# Minibinder variants against a DUF982 protein

The target is a DUF982 domain-containing protein from Rhizobiaceae.

Target sequence: MLNPELLWMSPVTVRMKDGAHQVFASVNDALDFLEGDWAIYRGRNYNRAVQTCRRALNRMTPVAIAREAFIDACQDAGMSAVADELQGAKTGAGGQHSLA

Starting binder sequence: MSEEEERRERIKAMAKRRAREYTEAIGDLEEAIEIVRDKVERYKRNIKNYKKEVEEAEKKGDKEEAEELRSILEQLKFILEIQEEVLKELESQ

Backbone model:
Amino acid sequence: MLNPELLWMSPVTVRMKDGAHQVFASVNDALDFLEGDWAIYRGRNYNRAVQTCRRALNRMTPVAIAREAFIDACQDAGMSAVADELQGAKTGAGGQHSLA
Amino acid sequence: MSEEEERRERIKAMAKRRAREYTEAIGDLEEAIEIVRDKVERYKRNIKNYKKEVEEAEKKGDKEEAEELRSILEQLKFILEIQEEVLKELESQ
Repeated sequence: MLNPELLWMSPVTVRMKDGAHQVFASVNDALDFLEGDWAIYRGRNYNRAVQTCRRALNRMTPVAIAREAFIDACQDAGMSAVADELQGAKTGAGGQHSLA
Repeated sequence: MSEEEERRERIKAMAKRRAREYTEAIGDLEEAIEIVRDKVERYKRNIKNYKKEVEEAEKKGDKEEAEELRSILEQLKFILEIQEEVLKELESQ
């Protein structure tokens, strides 16, 4: 749980309902947010995101799956959470496509 | 190979890798299919809602909001294309 090396090659930008945004670059950052300041809606996607992020910290789940689960939970809570997947596919240099 | 053909091949390659990652992470093919199917439906719903918001922003003359919403809409459409290919890969197993 103290391994920040579980970085996402393409960070996730989450736009809050008030217009502010936060950038999440790792499973650790996402889990801190999910367990700390998460205040609104906790459904199936929230619970899966917490579980999946914890599994990724223990190297039991690919970090890419944890990233998608985190995005799903944010979207369910009404936040705009979209990674820049378009830039990666357009240039072929996107980190999330070469993550292995 | 055309630029469009190259793009589609990259999406297929990404989807194959992601399908394997889902199978490894979930350990249950039917559960993985359900997760991705639900995600596909959520993106479709979000795209529909964002299209309405773009129309409303344009009617109000709020060009900055309309441009931001269009950018999000294009990202959602691209992600949906990928997730539909992931679902196709999972369902073919």

All structures and binding effects here are computed predictions, not experimental measurements.

## The binder's second and third helices

The first design carries Met14Gln/Ile35Gln/Phe78Lys. In the starting binder, Met14 grazes target Ala89, Ile35 rests against target Arg48, and Phe78 lies on the target's loop residues Glu85, Leu86 and Ala89. Predicted binding is greatly reduced, and no reliable pose emerges. Making three hydrophobic side chains polar probably costs packing, though their effects cannot be separated.

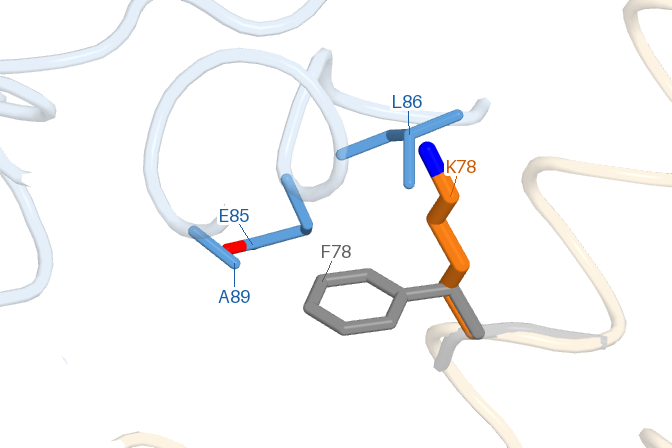
Phe78Lys laid onto the earlier pose near target Glu85, Leu86 and Ala89, with the old side chain gray, the new orange and target residues blue. Only one of the repeated predictions is pictured each time, with dashes for its possible hydrogen bonds; the discussion ignores those that don't recur across predictions.

Arg42Leu, also made on the starting binder, replaces an arginine that salt-bridges target Asp72 and hydrogen-bonds to target Gln75. The edit is predicted to stabilize the complex and is kept. Leucine packs against target Asp72, Gln75 and Asp76, while binder Asn46, a turn away, gains hydrogen bonds to target Gln75. These may compensate for the lost polar contacts.

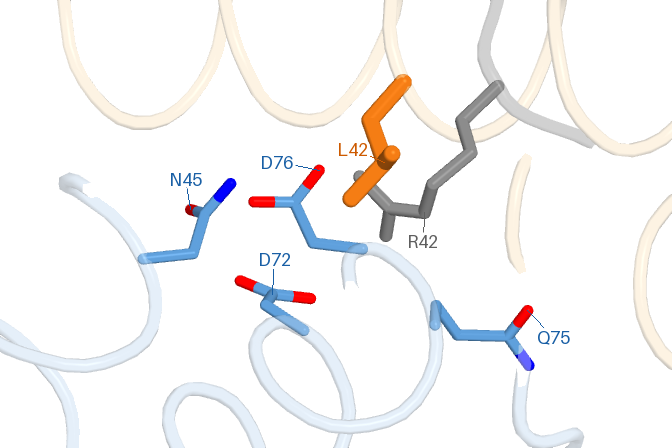
Arg42Leu beside target Asp72, Gln75 and Asp76.

Tyr50Met/Ile82Phe changes a tyrosine that skims target Met79 and Ser80 and an isoleucine touching target Leu99. Predicted binding is improved, so both edits carry forward. Met50 only brushes target Ser80, and Phe82 target Glu68. Binder Tyr22 regains packing against target Glu68, but the contacts offer little explanation.

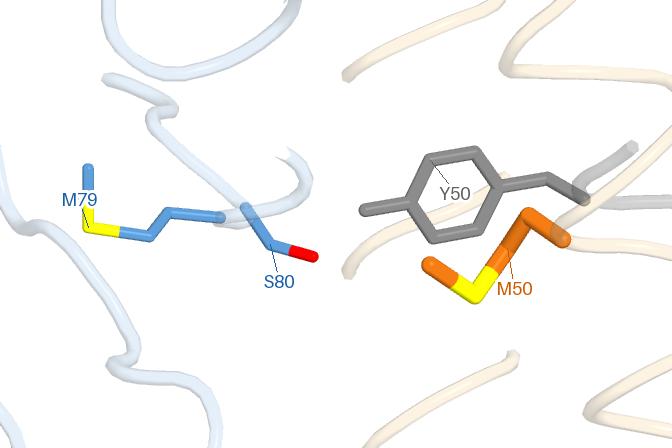
Tyr50Met beside target Met79 and Ser80.

## Around the target's acidic helix

In Arg18Tyr/Tyr22Val/Ala25Met, the original arginine salt-bridges target Glu68, the tyrosine hydrogen-bonds to it and covers target Ile65, and the alanine makes only glancing contacts. This design is predicted to destabilize the complex severely and cannot be placed with confidence. Removing polar partners of target Glu68 is a plausible cause.

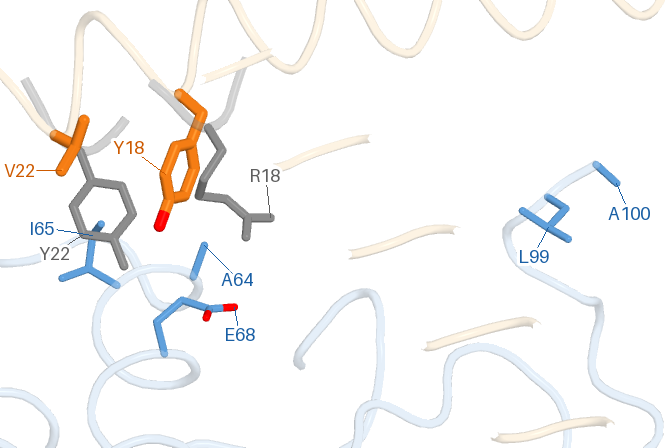
Arg18Tyr/Tyr22Val with target Ala64, Ile65 and Glu68.

Next comes Leu42Ile/Phe82Tyr/Gln83Asn. Binder Leu42 contacts target Asp72, Gln75 and Asp76, Phe82 grazes target Glu68, and Gln83 hydrogen-bonds to that glutamate. Against the best design so far, predicted binding is sharply reduced. Ile42 loses target Asp72, Tyr82 stays marginal, and Asn83 has no lasting contact. The shorter amide may fall short of its partner, and the β-branched isoleucine may fit less well.

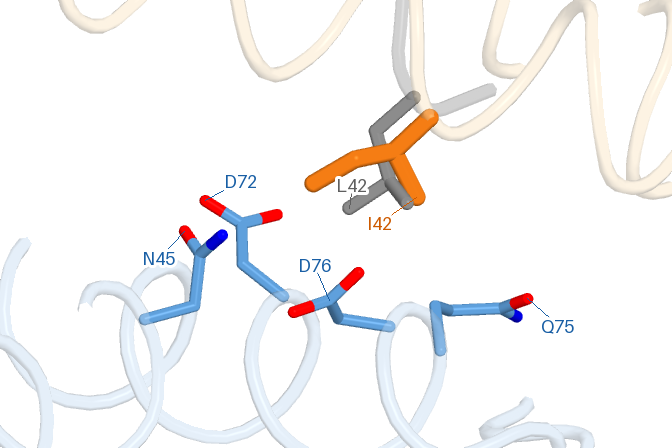
Leu42Ile with target Asp72, Gln75 and Asp76.

Lys39Tyr replaces a lysine that forms salt bridges with target Glu68 and Asp72. This edit alone is predicted to destabilize the complex greatly, leaving no dependable pose. A bulky, neutral ring presumably cannot stand in for a flexible cation between carboxylates.

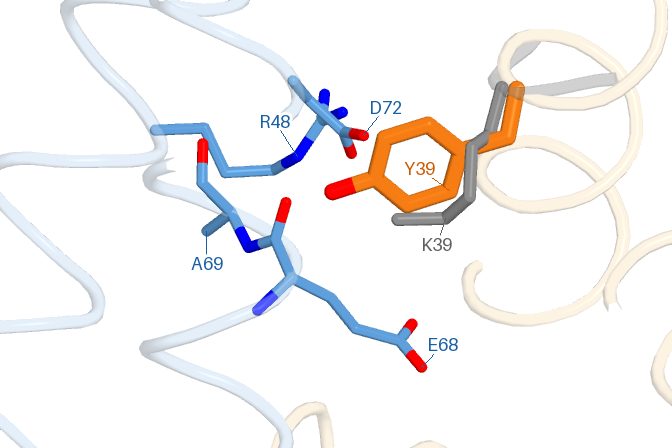
Lys39Tyr overlaid on the earlier pose, with target Arg48, Glu68 and Asp72.

Glu21Thr/Glu65Gln/Phe78His alters binder Glu21, which rests on target Ile65, binder Glu65, which salt-bridges target Arg15, and the ring lying on target Glu85 and Leu86. Predicted binding is much reduced. Thr21 packs against target Pro62 and Ile65, but Gln65 hardly reaches target Arg15, and His78 keeps only target Leu86. Binder Gln83 also loses its bond to target Glu68. These losses may add up.

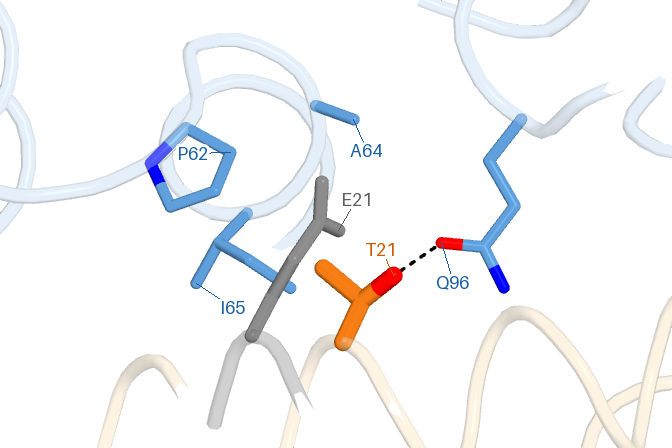
Glu21Thr near target Pro62, Ala64 and Ile65.

Lys39Ala/Asn46Glu removes the lysine bridging target Glu68 and Asp72 and the asparagine bonded to the side chain and backbone of target Gln75. The pair is predicted to destabilize the complex strongly, and its placement is uncertain. Deleting a positive charge and adding a negative one probably suits this acidic surface poorly.

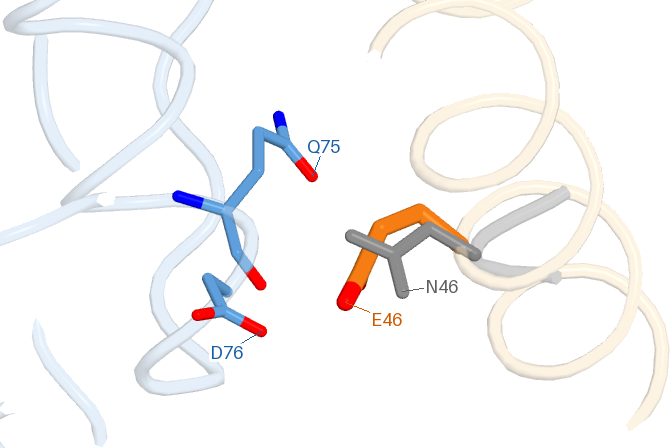
Asn46Glu on the earlier pose, near target Gln75 and Asp76.

Leu42Arg restores the starting residue where leucine sits against target Asp72, Gln75 and Asp76. Predicted binding is essentially unchanged, and leucine stays. Arginine recovers its salt bridge to target Asp72 and hydrogen bond to target Gln75, while binder Asn46 lets go of the latter. The two arrangements seem to trade evenly here, so leucine's earlier advantage may depend on context.

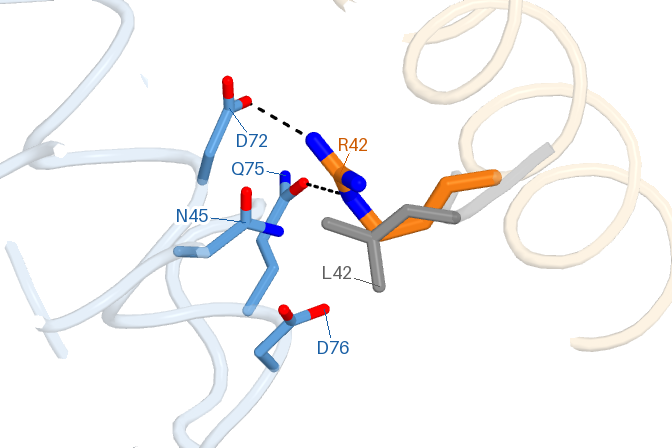
Leu42Arg beside target Asp72, Gln75 and Asp76.

Arg18Ile/Gln83Arg changes the arginine that salt-bridges target Glu68 and the glutamine that hydrogen-bonds to it. Predicted binding is heavily reduced, with no trustworthy pose. A new arginine at binder position 83 does not rescue the design, suggesting that geometry matters as well as charge.

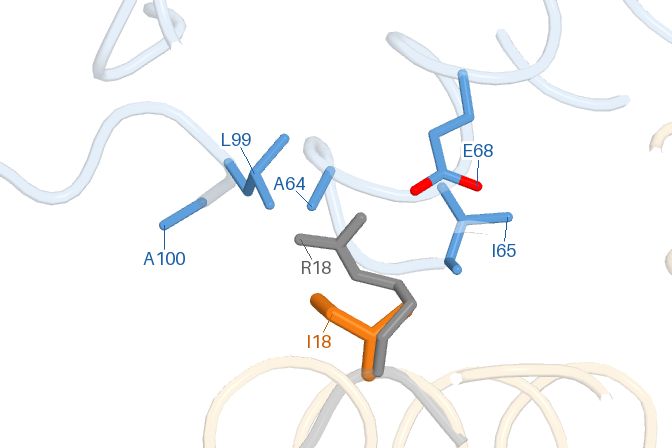
Arg18Ile on the earlier pose, near target Ala64, Ile65 and Glu68.

## The target's strand and loop, and the helix beside them

Gln75Ala trims a binder glutamine that leans on target Val82. Predicted binding stays about the same, and the edit is not kept. Alanine still touches that valine, so the amide probably adds little.

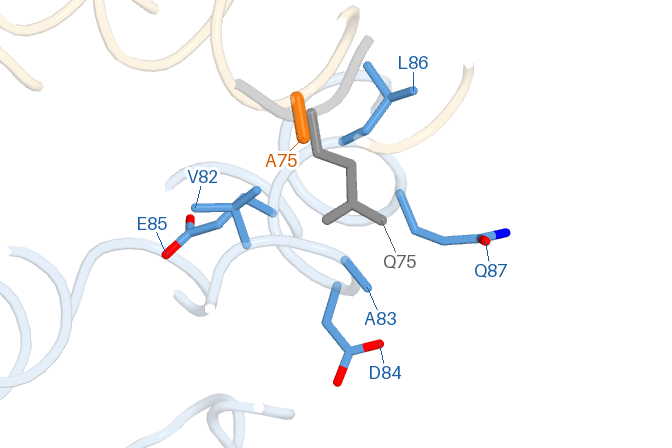
Binder Gln75Ala with target Val82, Ala83 and Glu85.

Arg10Tyr/Arg18Val/Tyr43Trp replaces Arg10, hydrogen-bonded to the backbone of target Ala89, Arg18, paired with target Glu68, and Tyr43, which bonds to target Asp72 and lies against target Gln75. Together they are predicted to destabilize the complex severely, and no pose is reliable. Lost positive charge or tryptophan's bulk could be responsible.

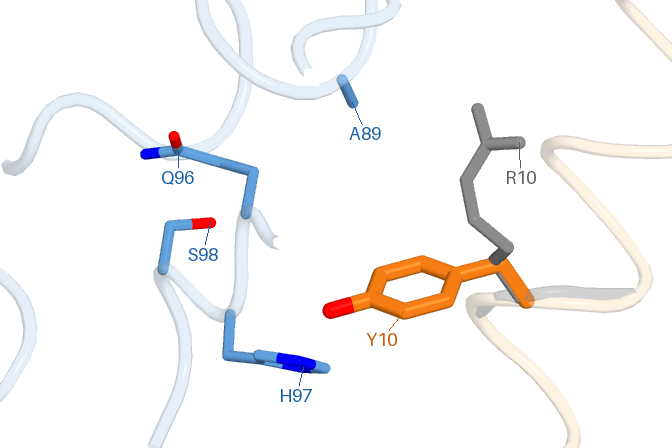
Arg10Tyr on the earlier pose, near target Ala89, Gln96 and His97.

Arg18Ile/Gln83Tyr again exchanges binder residues that hold target Glu68. Predicted binding is greatly reduced, and the binder's position is unresolved. Every design lacking Arg18 fares badly, which points to its salt bridge, although none changes that residue alone.

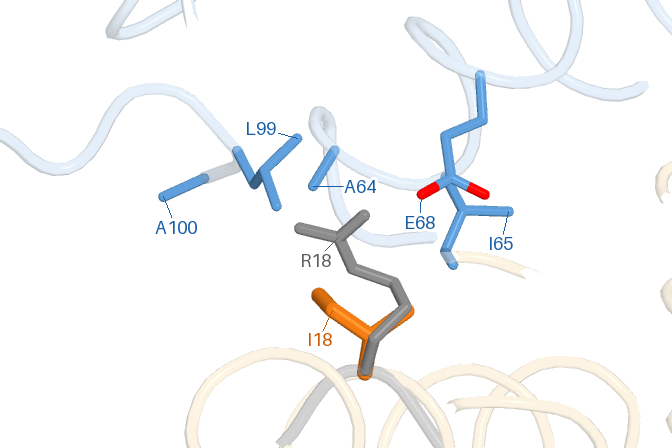
Arg18Ile overlaid on the earlier pose, with target Ile65 and Glu68.

In Glu68Thr/Phe78Ser/Ile79Leu, the binder's own Glu68 starts out salt-bridged to target Arg15 and hydrogen-bonded to target His21. Phe78 covers target Glu85 and Leu86, and binder Ile79 has no consistent partner. The combination is predicted to stabilize the complex and becomes the best design so far.

Thr68 and Ser78 make no lasting contact, but the pose shifts and Leu79 packs against target Val82 and Glu85. That glutamate also gains packing from binder Phe82 and a salt bridge from binder Arg18. The new seating may outweigh both the lost contacts and Arg18's approach to the like-charged target Arg67, though no single edit can take credit.

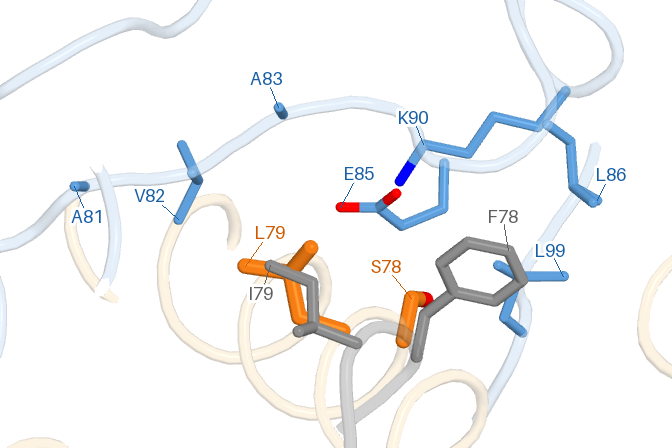
Phe78Ser/Ile79Leu with target Val82, Glu85 and Leu86.

Lys39Arg/Gln75His/Phe82Leu edits the lysine between target Glu68 and Asp72, the glutamine on target Val82, and the ring on target Glu85. Predicted binding is reduced. In a shifted pose, Arg39 keeps a salt bridge only to target Asp72 and sits near target Arg48. His75 adds a backbone hydrogen bond to target Ala83, while binder Leu82 loses contact. Poorer charge pairing and lost packing probably outweigh the gains.

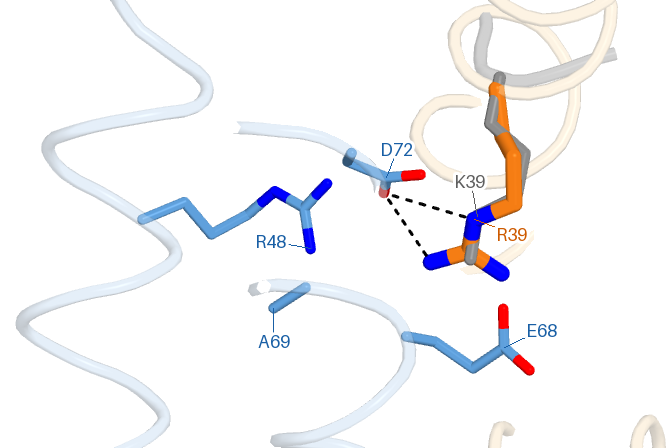
Lys39Arg among target Arg48, Glu68 and Asp72.

Glu53Thr/Leu76Tyr changes a glutamate just reaching target Arg15 and a leucine resting on target Val82. The design is predicted to destabilize the complex. Thr53 has no steady partner, while Tyr76 touches target Gln75 and Val82 and bonds to the backbone of target Ala81. However, binder Tyr43 loses its bond to target Asp72, and binder Asn46 its bond to the backbone of target Gln75. The larger ring may disturb those neighbors.

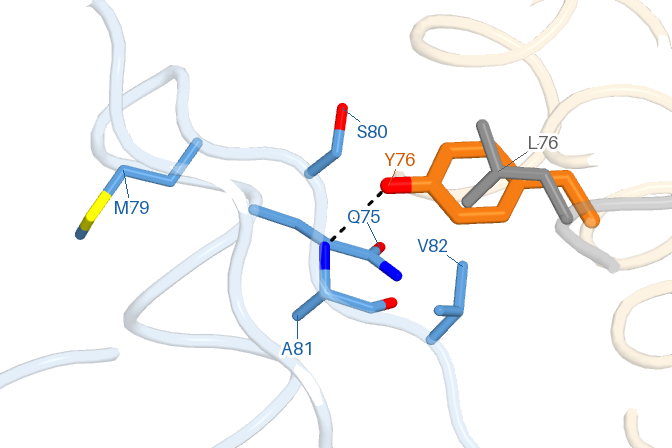
Leu76Tyr with target Gln75, Ala81 and Val82.

## Polar contacts at target Glu68, Asp72 and Gln75

Asn46Glu/Gln83Lys puts charges in place of the amides hydrogen-bonded to target Gln75 and Glu68, respectively. Predicted binding is sharply reduced, without a credible pose. Glutamate cannot donate a hydrogen bond as asparagine does and may be repelled by target Asp76, though the lysine could also contribute.

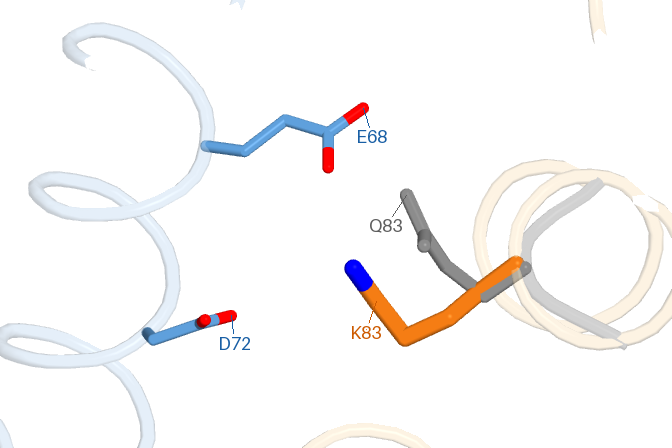
Gln83Lys on the earlier pose, near target Glu68 and Asp72.

Lys39Val/Glu74Ser/Phe82Val replaces the lysine paired with target Glu68 and Asp72, a glutamate with no regular contact, and the ring on target Glu85. These edits are predicted to destabilize the complex greatly, and no pose is well supported. Losing the lysine's salt bridges is the likeliest reason, consistent with the other edits at that position.

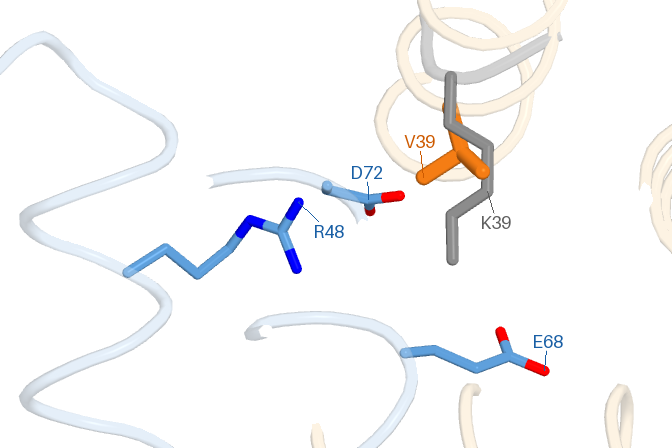
Lys39Val on the earlier pose, near target Arg48, Glu68 and Asp72.

## What the target's surface wants

The best design overall carries Arg42Leu/Tyr50Met/Glu68Thr/Phe78Ser/Ile79Leu/Ile82Phe, and its predicted binding is greatly improved over the start.

Final binder sequence: MSEEEERRERIKAMAKRRAREYTEAIGDLEEAIEIVRDKVELYKRNIKNMKKEVEEAEKKGDKEEAETLRSILEQLKSLLEFQEEVLKELESQ

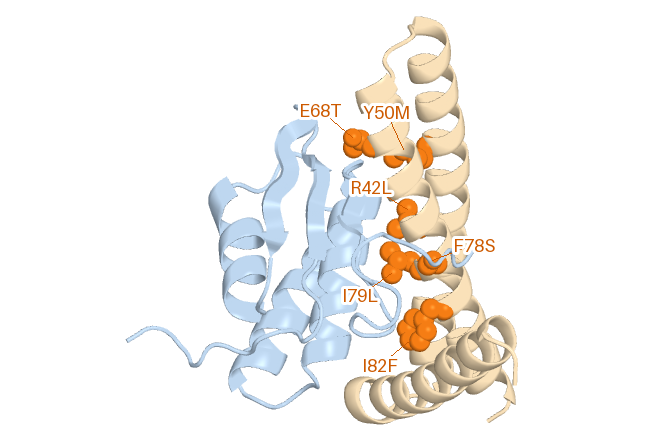
The final complex, with the target pale blue, the binder pale orange and side chains that differ from the start as orange spheres.

The predictions favor cations and hydrogen-bond donors around target Glu68, Asp72 and Gln75. Binder Lys39 has the clearest support. Binder Arg18, Tyr22, Tyr43, Asn46 and Gln83 complete the network, though each is changed only alongside other residues.

Around this center, the favored binder places Leu76, Leu79 and Phe82 against the target's Val82 and Glu85 patch, and keeps its Glu65 paired with target Arg15. Binder position 42 accepts leucine or arginine, position 75 tolerates alanine, and position 78 needs no ring in the final pose.

The predictions argue against replacing binder Lys39, stripping polar partners from target Glu68, or putting an acid at binder position 46. They also suggest caution with larger side chains that gain contacts at the expense of neighboring hydrogen bonds.